Client: How does this nanobody sit on its target, a transglycosylase from the Bacillus cereus group?

The target sequence: MKPVKAQCEKCNHVFTVRFHKLRLSNQVDKHFFICPKCKEEYVSYYSNRKMRQLQDEISEMYSRFRKCKTEEEAGVLDMKLQKRQAEYERIRDELKTKVEGE

The starting nanobody: QVQLQESGGGLVQAGGSLRLSCAASGTISDFDFMGWYRQAPGKERELVAGIIGDRVLRYADSVKSRFTISRDNAKNTVYLQMNSLKPEDTAVYYCAAGDTPLYEFLYWGQGTQVTVSS

Structure prediction before any mutation:
């Protein structure tokens, strides 16, 4: 999720979100933003190589989706897209638990 | 900067209709994907309807045949026509836009409350 503005949960300051990326380990990135007033950090998500590969695949498949000539063809591709998105989400949730549990 | 402005929410009796609008503006405003999500209290935000280019991507099963998504690319605006509203449709409705509907890669509006009373 990429909010345009956020309200800090700690100090209630409203600010325009600026995302940062930090490499935590081989192939794991932390995506976060910081309240400019109180410096409280808010993690948006973590990503790894598989997630980035899936994101690229999903983007390509959506480009194909808009170009489908029939609704039947588009429906088949959408079913495959939903499976890819579900796998992305499963990995995202597992990675968050692993990183934050360590 | 990118801004999404929702409008059209409110209180309505079951069986009634509402039309939501969301206009995109800012540095980037011609997004390939635009869509509507909703979040009821205590529930996760869910996709209600999405559109890529001029092709409807999908509707949530719970709203199929009752809701219609459309867009006006000249105005960078997406609409959600909501008919035959049920109390179960009560939620904050969020406009979202981006190149794909992956949640972490979407820009979001602030949300508009829809309340359906019996």
């Amino acid at each position: 999720m990429k909010p345009v503005k956020a309200q800090c949960e700690k100090c209630n300051h409203v600010f325009t979100v600026r995302f940062h990326k930090l490499r935590l380990s081989n192939q794991v990135d932390k995506h976060f933003f910081i309240c400019p007033k109180c410096k409280e950090e808010y993690v948006s998500y973590y990503s790894n190589r598989k997630m980035r590969q899936l994101q690229d695949e999903i983007s390509e498949m959506y480009s194909r989706f808009r170009k489908c000539k029939t609704e039947e063809e588009a429906g088949v591709l959408d079913m495959k897209l939903q499976k890819r998105q579900a796998e992305y989400e499963r990995i995202r949730d597992e990675l968050k638990t692993k990183v934050e549990g360590e | 900067q990118v801004q999404l402005q929702e409008s059209g929410g409110g209180l309505v009796q079951a069986g009634g209709s509402l039309r939501l609008s969301c206009a995109a503006s800012g540095t980037i405003s011609d997004f390939d994907f635009m869509g509507w999500y909703r979040q009821a209290p205590g529930k996760e935000r869910e996709l209600v309807a999405g559109i890529i280019g001029d092709r409807v991507l999908r509707y949530a099963d719970s709203v199929k045949s009752r809701f219609t998504i459309s867009r006006d690319n000249a105005k960078n605006t997406v609409y959600l026509q909501m008919n035959s509203l049920k109390p179960e449709d009560t939620a904050v409705y969020y406009c979202a836009a981006g190149d794909t509907p992956l949640y972490e890669f979407l820009y979001w509006g602030q949300g508009t409350q829809v309340t359906v009373s019996s």

Consultant: The structures and binding effects here are all computed, not measured. With residues numbered sequentially along each chain, CDR2 lies against the target's helical Tyr62 and Phe65, while CDR1 reaches target Arg66. CDR3 sets Leu102 between helices and pairs its backbone with the target's N-terminus.

Client: I'm worried P101F might wreck binding. Should I be?

Consultant: Somewhat: binding is predicted to worsen. In CDR3, Pro101 rests on target Tyr62. Phenylalanine adds a backbone hydrogen bond there and reaches target Leu81 and Gln85, but binder Thr100 leaves target Ser59 and binder Leu57 leaves Tyr62. The ring may crowd its neighbours.

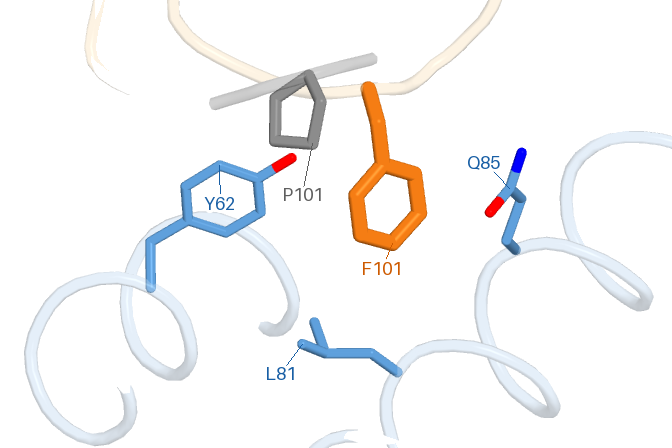
P101F beside target Tyr62, Leu81 and Gln85, with the old side chain gray, the new orange and the target blue. The close-ups each come from a single predicted structure, whose polar contacts are dashed; a bond that most other predictions lack is treated as absent in the text.

Client: How would you characterise the impact of R55T/L57Y on the bound state?

Consultant: It is predicted to be destabilised, with no reliable pose. Binder Arg55 normally hydrogen-bonds to the target's Phe65 and Cys68 backbone and pairs with Glu71, while binder Leu57 covers Tyr62 and Phe65. Threonine lacks arginine's reach and charge, though either swap could be responsible.

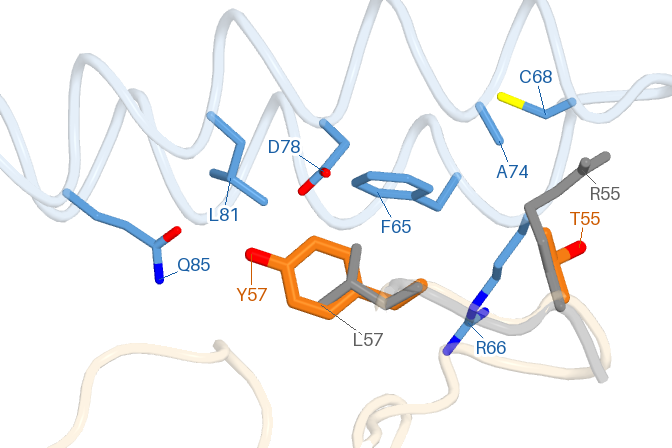
R55T/L57Y near target Phe65, Cys68 and Asp78.

Client: Does the R55T/V56S mutant bind less or more avidly than the running best?

Consultant: Less avidly, the prediction says, and its placement is uncertain. Binder Val56 only grazes target Phe65, so losing Arg55 again is the likelier cause.

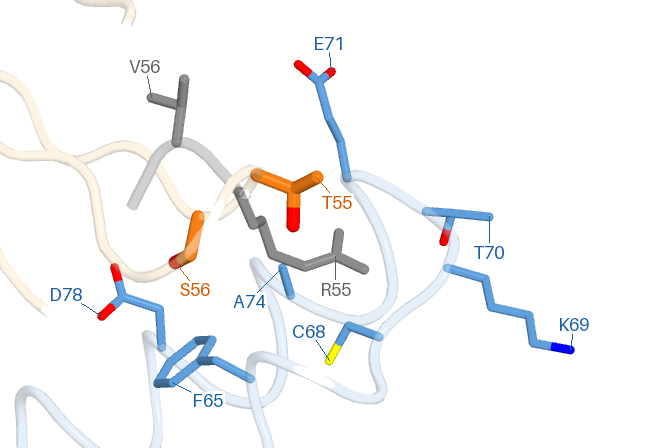
R55T/V56S near target Phe65, Cys68 and Glu71.

Client: Does D32W/L106E sacrifice binding strength?

Consultant: Yes, a great deal of predicted strength, and no dependable pose remains. Tryptophan cannot keep binder Asp32's salt bridge to target Arg66. Binder Leu106 bonds to target Lys2 through its backbone, which glutamate might disturb indirectly. Their effects cannot be separated.

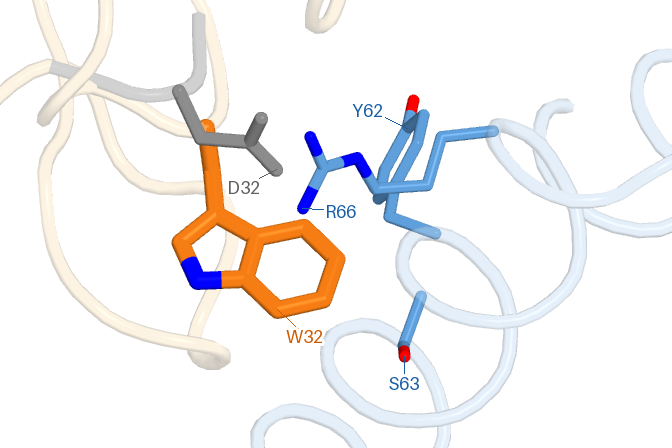
D32W, laid onto the earlier pose, near target Tyr62, Ser63 and Arg66.

Client: Does L102R make this a weaker binder?

Consultant: Yes, far weaker in the model, which cannot place it convincingly. Leu102 nestles among target Gln55, Ile58, Gln85 and Tyr88. That niche probably suits a compact hydrophobic group better than a long, charged one.

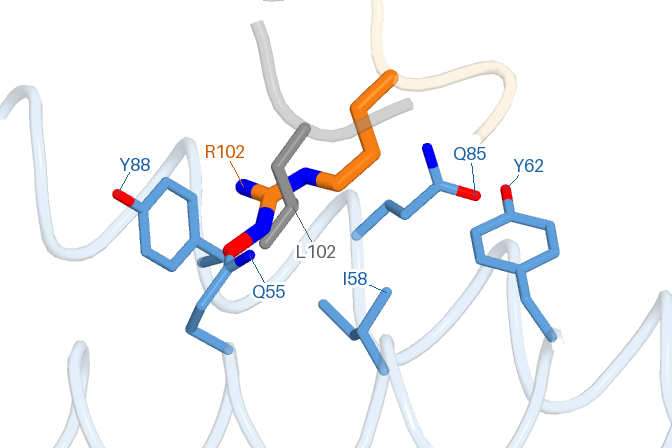
L102R among target Gln55, Ile58, Gln85 and Tyr88.

Client: Should I worry about R55V/L106F?

Consultant: Yes, binding is predicted to worsen sharply, leaving the pose unresolved. Valine can supply neither Arg55's hydrogen bonds nor its salt bridge to target Glu71. The bulkier Phe106, where the binder meets target Lys2, may contribute too.

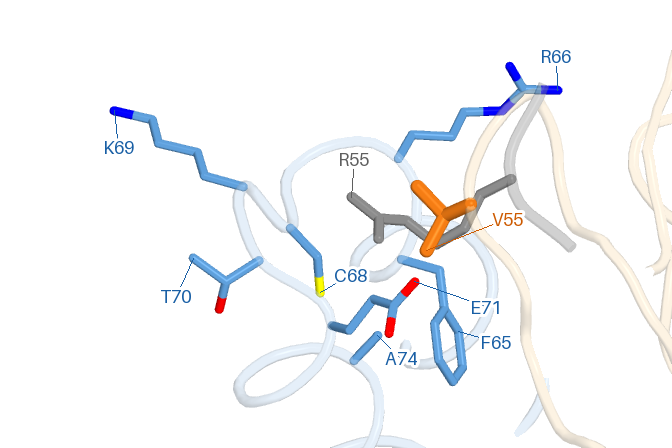
R55V near target Phe65, Cys68 and Glu71.

Client: What does I52Y/R58H do to the bound state?

Consultant: The model strongly destabilises it and offers no trustworthy pose. Binder Ile52 fits against target Tyr62, Phe65 and Arg66, where tyrosine may be too large. Histidine, shorter and mostly neutral, is unlikely to retain binder Arg58's salt bridge to target Asp78.

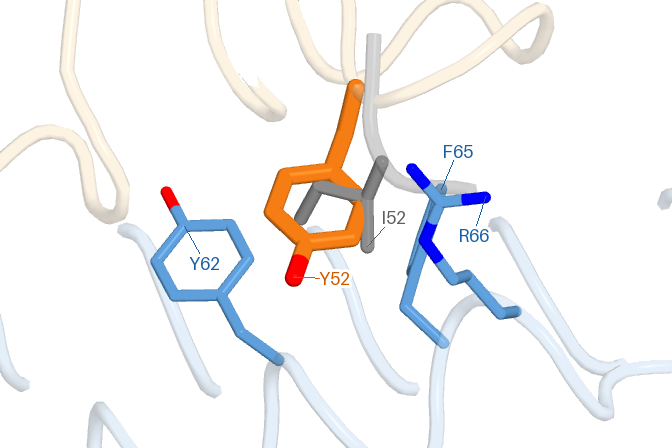
I52Y beside target Tyr62, Phe65 and Arg66.

Client: May I ask whether the F105D mutant binds less or more avidly?

Consultant: More avidly, by prediction, so it becomes the running best. Binder Phe105 merely leans on target Gln55, whereas aspartate hydrogen-bonds to it, plausibly a better match for an amide. Framework Trp108 also gains backbone hydrogen bonds with target Lys2 and Val4.

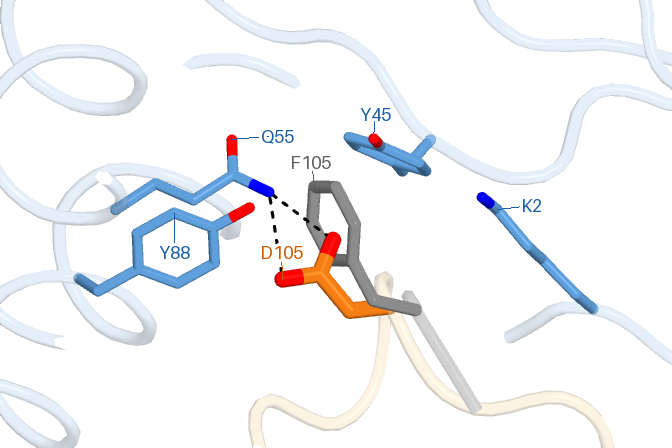
F105D near target Lys2, Tyr45, Gln55 and Tyr88.

Client: Does adding L57R cost binding strength?

Consultant: Yes, predicted strength falls. Leucine covers target Tyr62 and Phe65, but arginine finds no lasting partner. The pose shifts, bringing binder Val56 onto target Ala74 and Asp78 while binder Arg55 loses Phe65. This aromatic patch seems to want a hydrophobic cover.

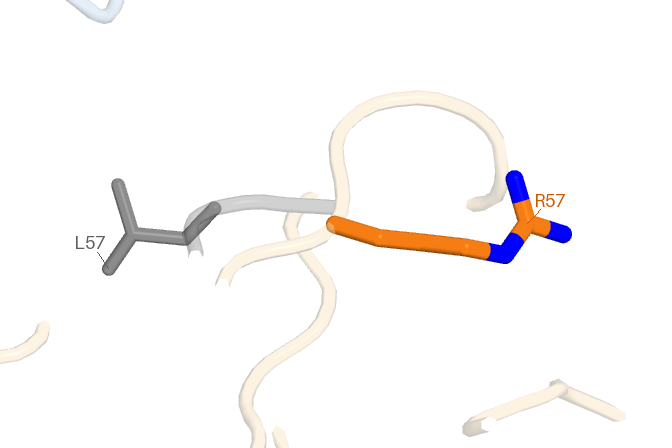
L57R with the old binder laid onto the new pose, and no target residue close enough to draw.

Client: Does R55K/R58K make it a weaker binder?

Consultant: Yes, predicted to be much weaker, without a credible pose. Both charges survive, so charge alone appears insufficient. Arginine's broad guanidinium group may be needed at the target's Phe65 and Cys68 backbone, at its Asp78, or both.

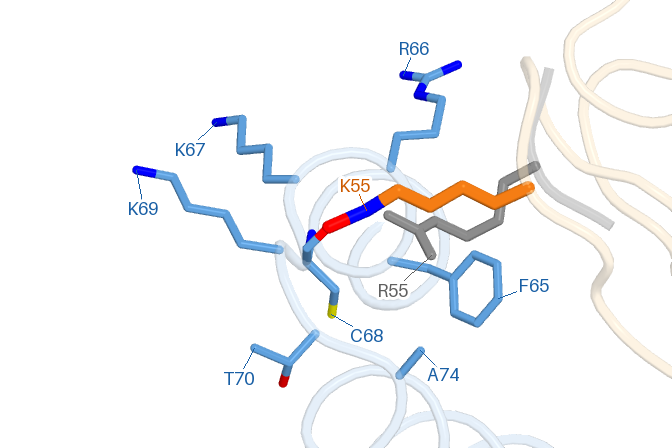
R55K near target Phe65, Cys68 and Ala74.

Client: Might L57G/L106Q wreck binding?

Consultant: Yes, a large loss is predicted, and the pose is undetermined. Glycine removes the side chain covering target Tyr62 and Phe65, and glutamine alters the residue paired with target Lys2. Every mutant replacing binder Leu106 fares badly, but each carries another swap.

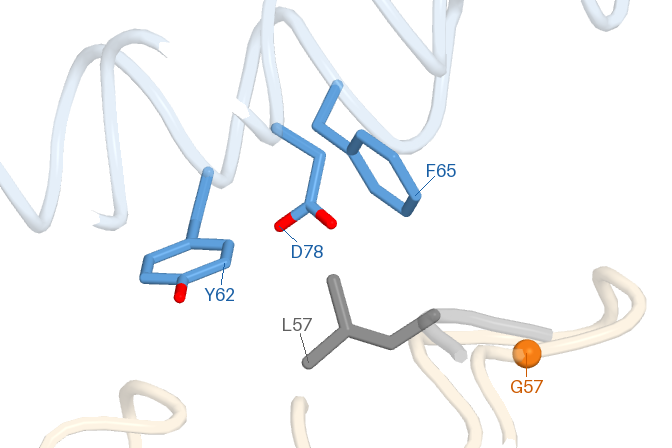
L57G, laid onto the earlier pose, near target Tyr62, Phe65 and Asp78.

Client: How would you describe the effect of E104D on the bound state?

Consultant: It is essentially unaltered in the prediction. The shorter CDR3 acid keeps the salt bridge to target Arg92 and the contacts with Tyr45 and Tyr88. It adds a hydrogen bond to Tyr88 without evident benefit, so Glu104 stays.

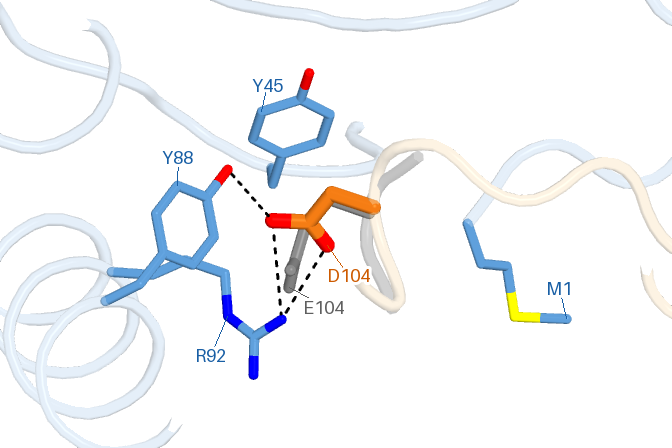
E104D among target Tyr45, Tyr88 and Arg92.

Client: Does the Y107H mutant bind less or more avidly?

Consultant: Less avidly, as modelled. Binder Tyr107 lies against target Lys2, which histidine scarcely reaches, and neighbouring Trp108 loses its backbone bonds to target Lys2 and Val4. The larger ring may brace that pairing.

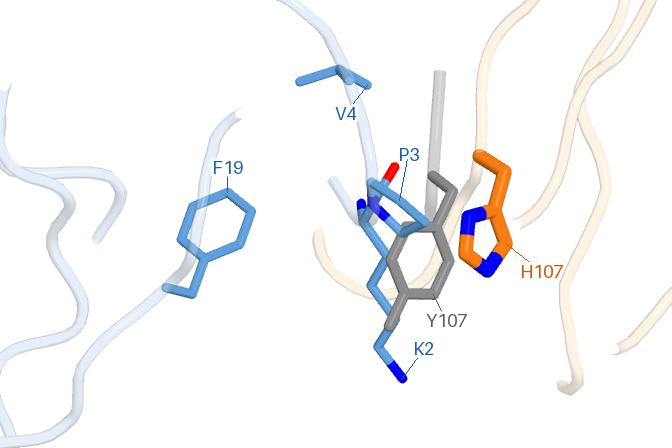
Y107H near target Lys2, Val4 and Phe19.

Client: Does D105K/Y107R sacrifice strength?

Consultant: Yes, predicted binding weakens. Lys105 touches target Gln55 without aspartate's hydrogen bond, Arg107 moves from target Lys2 to Met1, and binder Leu106 loses its backbone bond to Lys2. Extra positive charge near that lysine may be unwelcome.

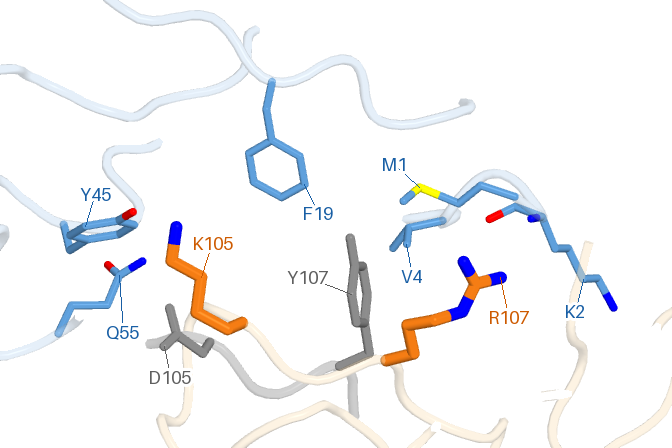
D105K/Y107R near target Met1, Lys2 and Gln55.

Client: Is D32N/D99N a weaker binder?

Consultant: No, it is predicted to be stronger, and is the new running best. Binder Asn32 trades the salt bridge with target Arg66 for a hydrogen bond. In CDR3, Asn99 hydrogen-bonds to target Ser59, where aspartate has no stable contact. Neutral amides may shed water more cheaply, but neither swap earns the credit alone.

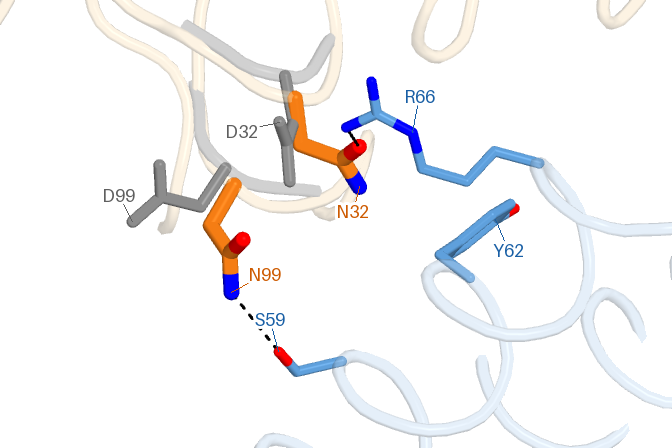
D32N/D99N near target Ser59, Tyr62 and Arg66.

Client: I'm uneasy about N99S/Y107F. Should I be?

Consultant: No, it seems to leave predicted binding alone, and is not kept. Ser99 loses the bond to target Ser59, while Phe107 retains target Lys2 and adds Phe19. The changes may cancel, or both may matter little.

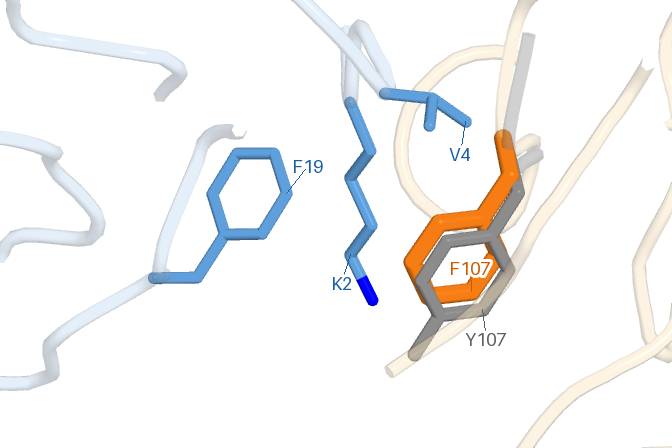
Y107F near target Lys2, Val4 and Phe19.

Client: How does F33Y/E104D affect the bound state?

Consultant: It is predicted to be stabilised, making this the running best. Asp104 again hydrogen-bonds to target Tyr88 and keeps the Arg92 salt bridge. CDR1 position 33 has no persistent target contact with either ring. Since E104D alone is neutral in an earlier background, Tyr33 may help indirectly, but the contacts don't settle it.

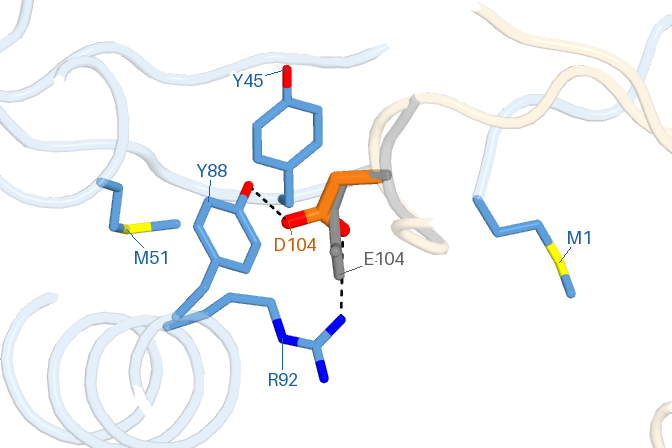
E104D near target Tyr45, Tyr88 and Arg92.

Client: And does the G53E mutant bind less or more avidly?

Consultant: Less avidly, according to the prediction. Gly53 in CDR2 just brushes target Arg66. Glutamate forms a salt bridge there, but binder Asn32 loses its hydrogen bond to that arginine. Competition for it, or lost glycine flexibility, may outweigh the gain.

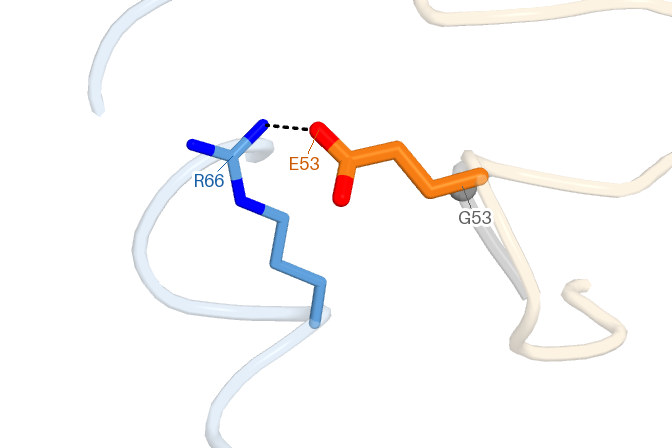
G53E beside target Arg66.

Client: Which design is best overall?

Consultant: The one carrying D32N/F33Y/D99N/E104D/F105D, predicted to bind far better than the start, with a confidently modelled interface.

Its sequence: QVQLQESGGGLVQAGGSLRLSCAASGTISDFNYMGWYRQAPGKERELVAGIIGDRVLRYADSVKSRFTISRDNAKNTVYLQMNSLKPEDTAVYYCAAGNTPLYDDLYWGQGTQVTVSS

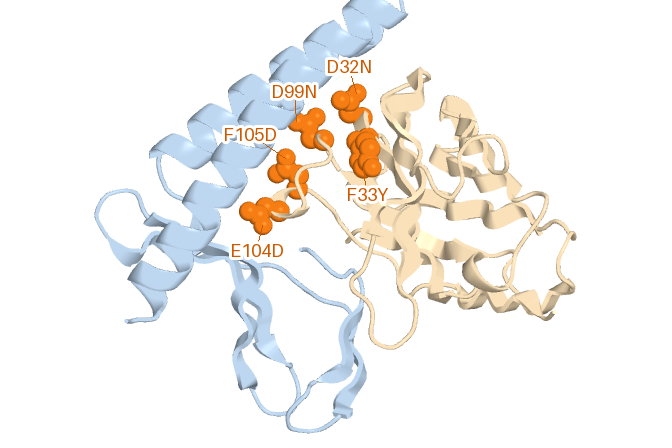
The final complex, target pale blue and binder pale orange, with side chains that differ from the start as orange spheres.

Client: So what does this target want from a binder?

Consultant: The predictions favor hydrophobic Ile52 and Leu57 over the target's Tyr62 and Phe65, with Pro101 alongside and Leu102 between the helices. They favor Arg55 and Arg58 facing target Glu71 and Asp78, though these arginines and Ile52 are only changed in double mutants.

Around that core, they favor an acid at binder position 104 for target Arg92, Asp105 for target Gln55, and Asn32 and Asn99 as a pair for target Arg66 and Ser59. Binder Leu106 and Trp108 pair their backbone with the target's N-terminus, apparently helped by tyrosine or phenylalanine at 107.

They disfavor arginine at 57 or 102, a bulky ring at 101, histidine at 107, and new contacts that displace existing ones, as with Glu53.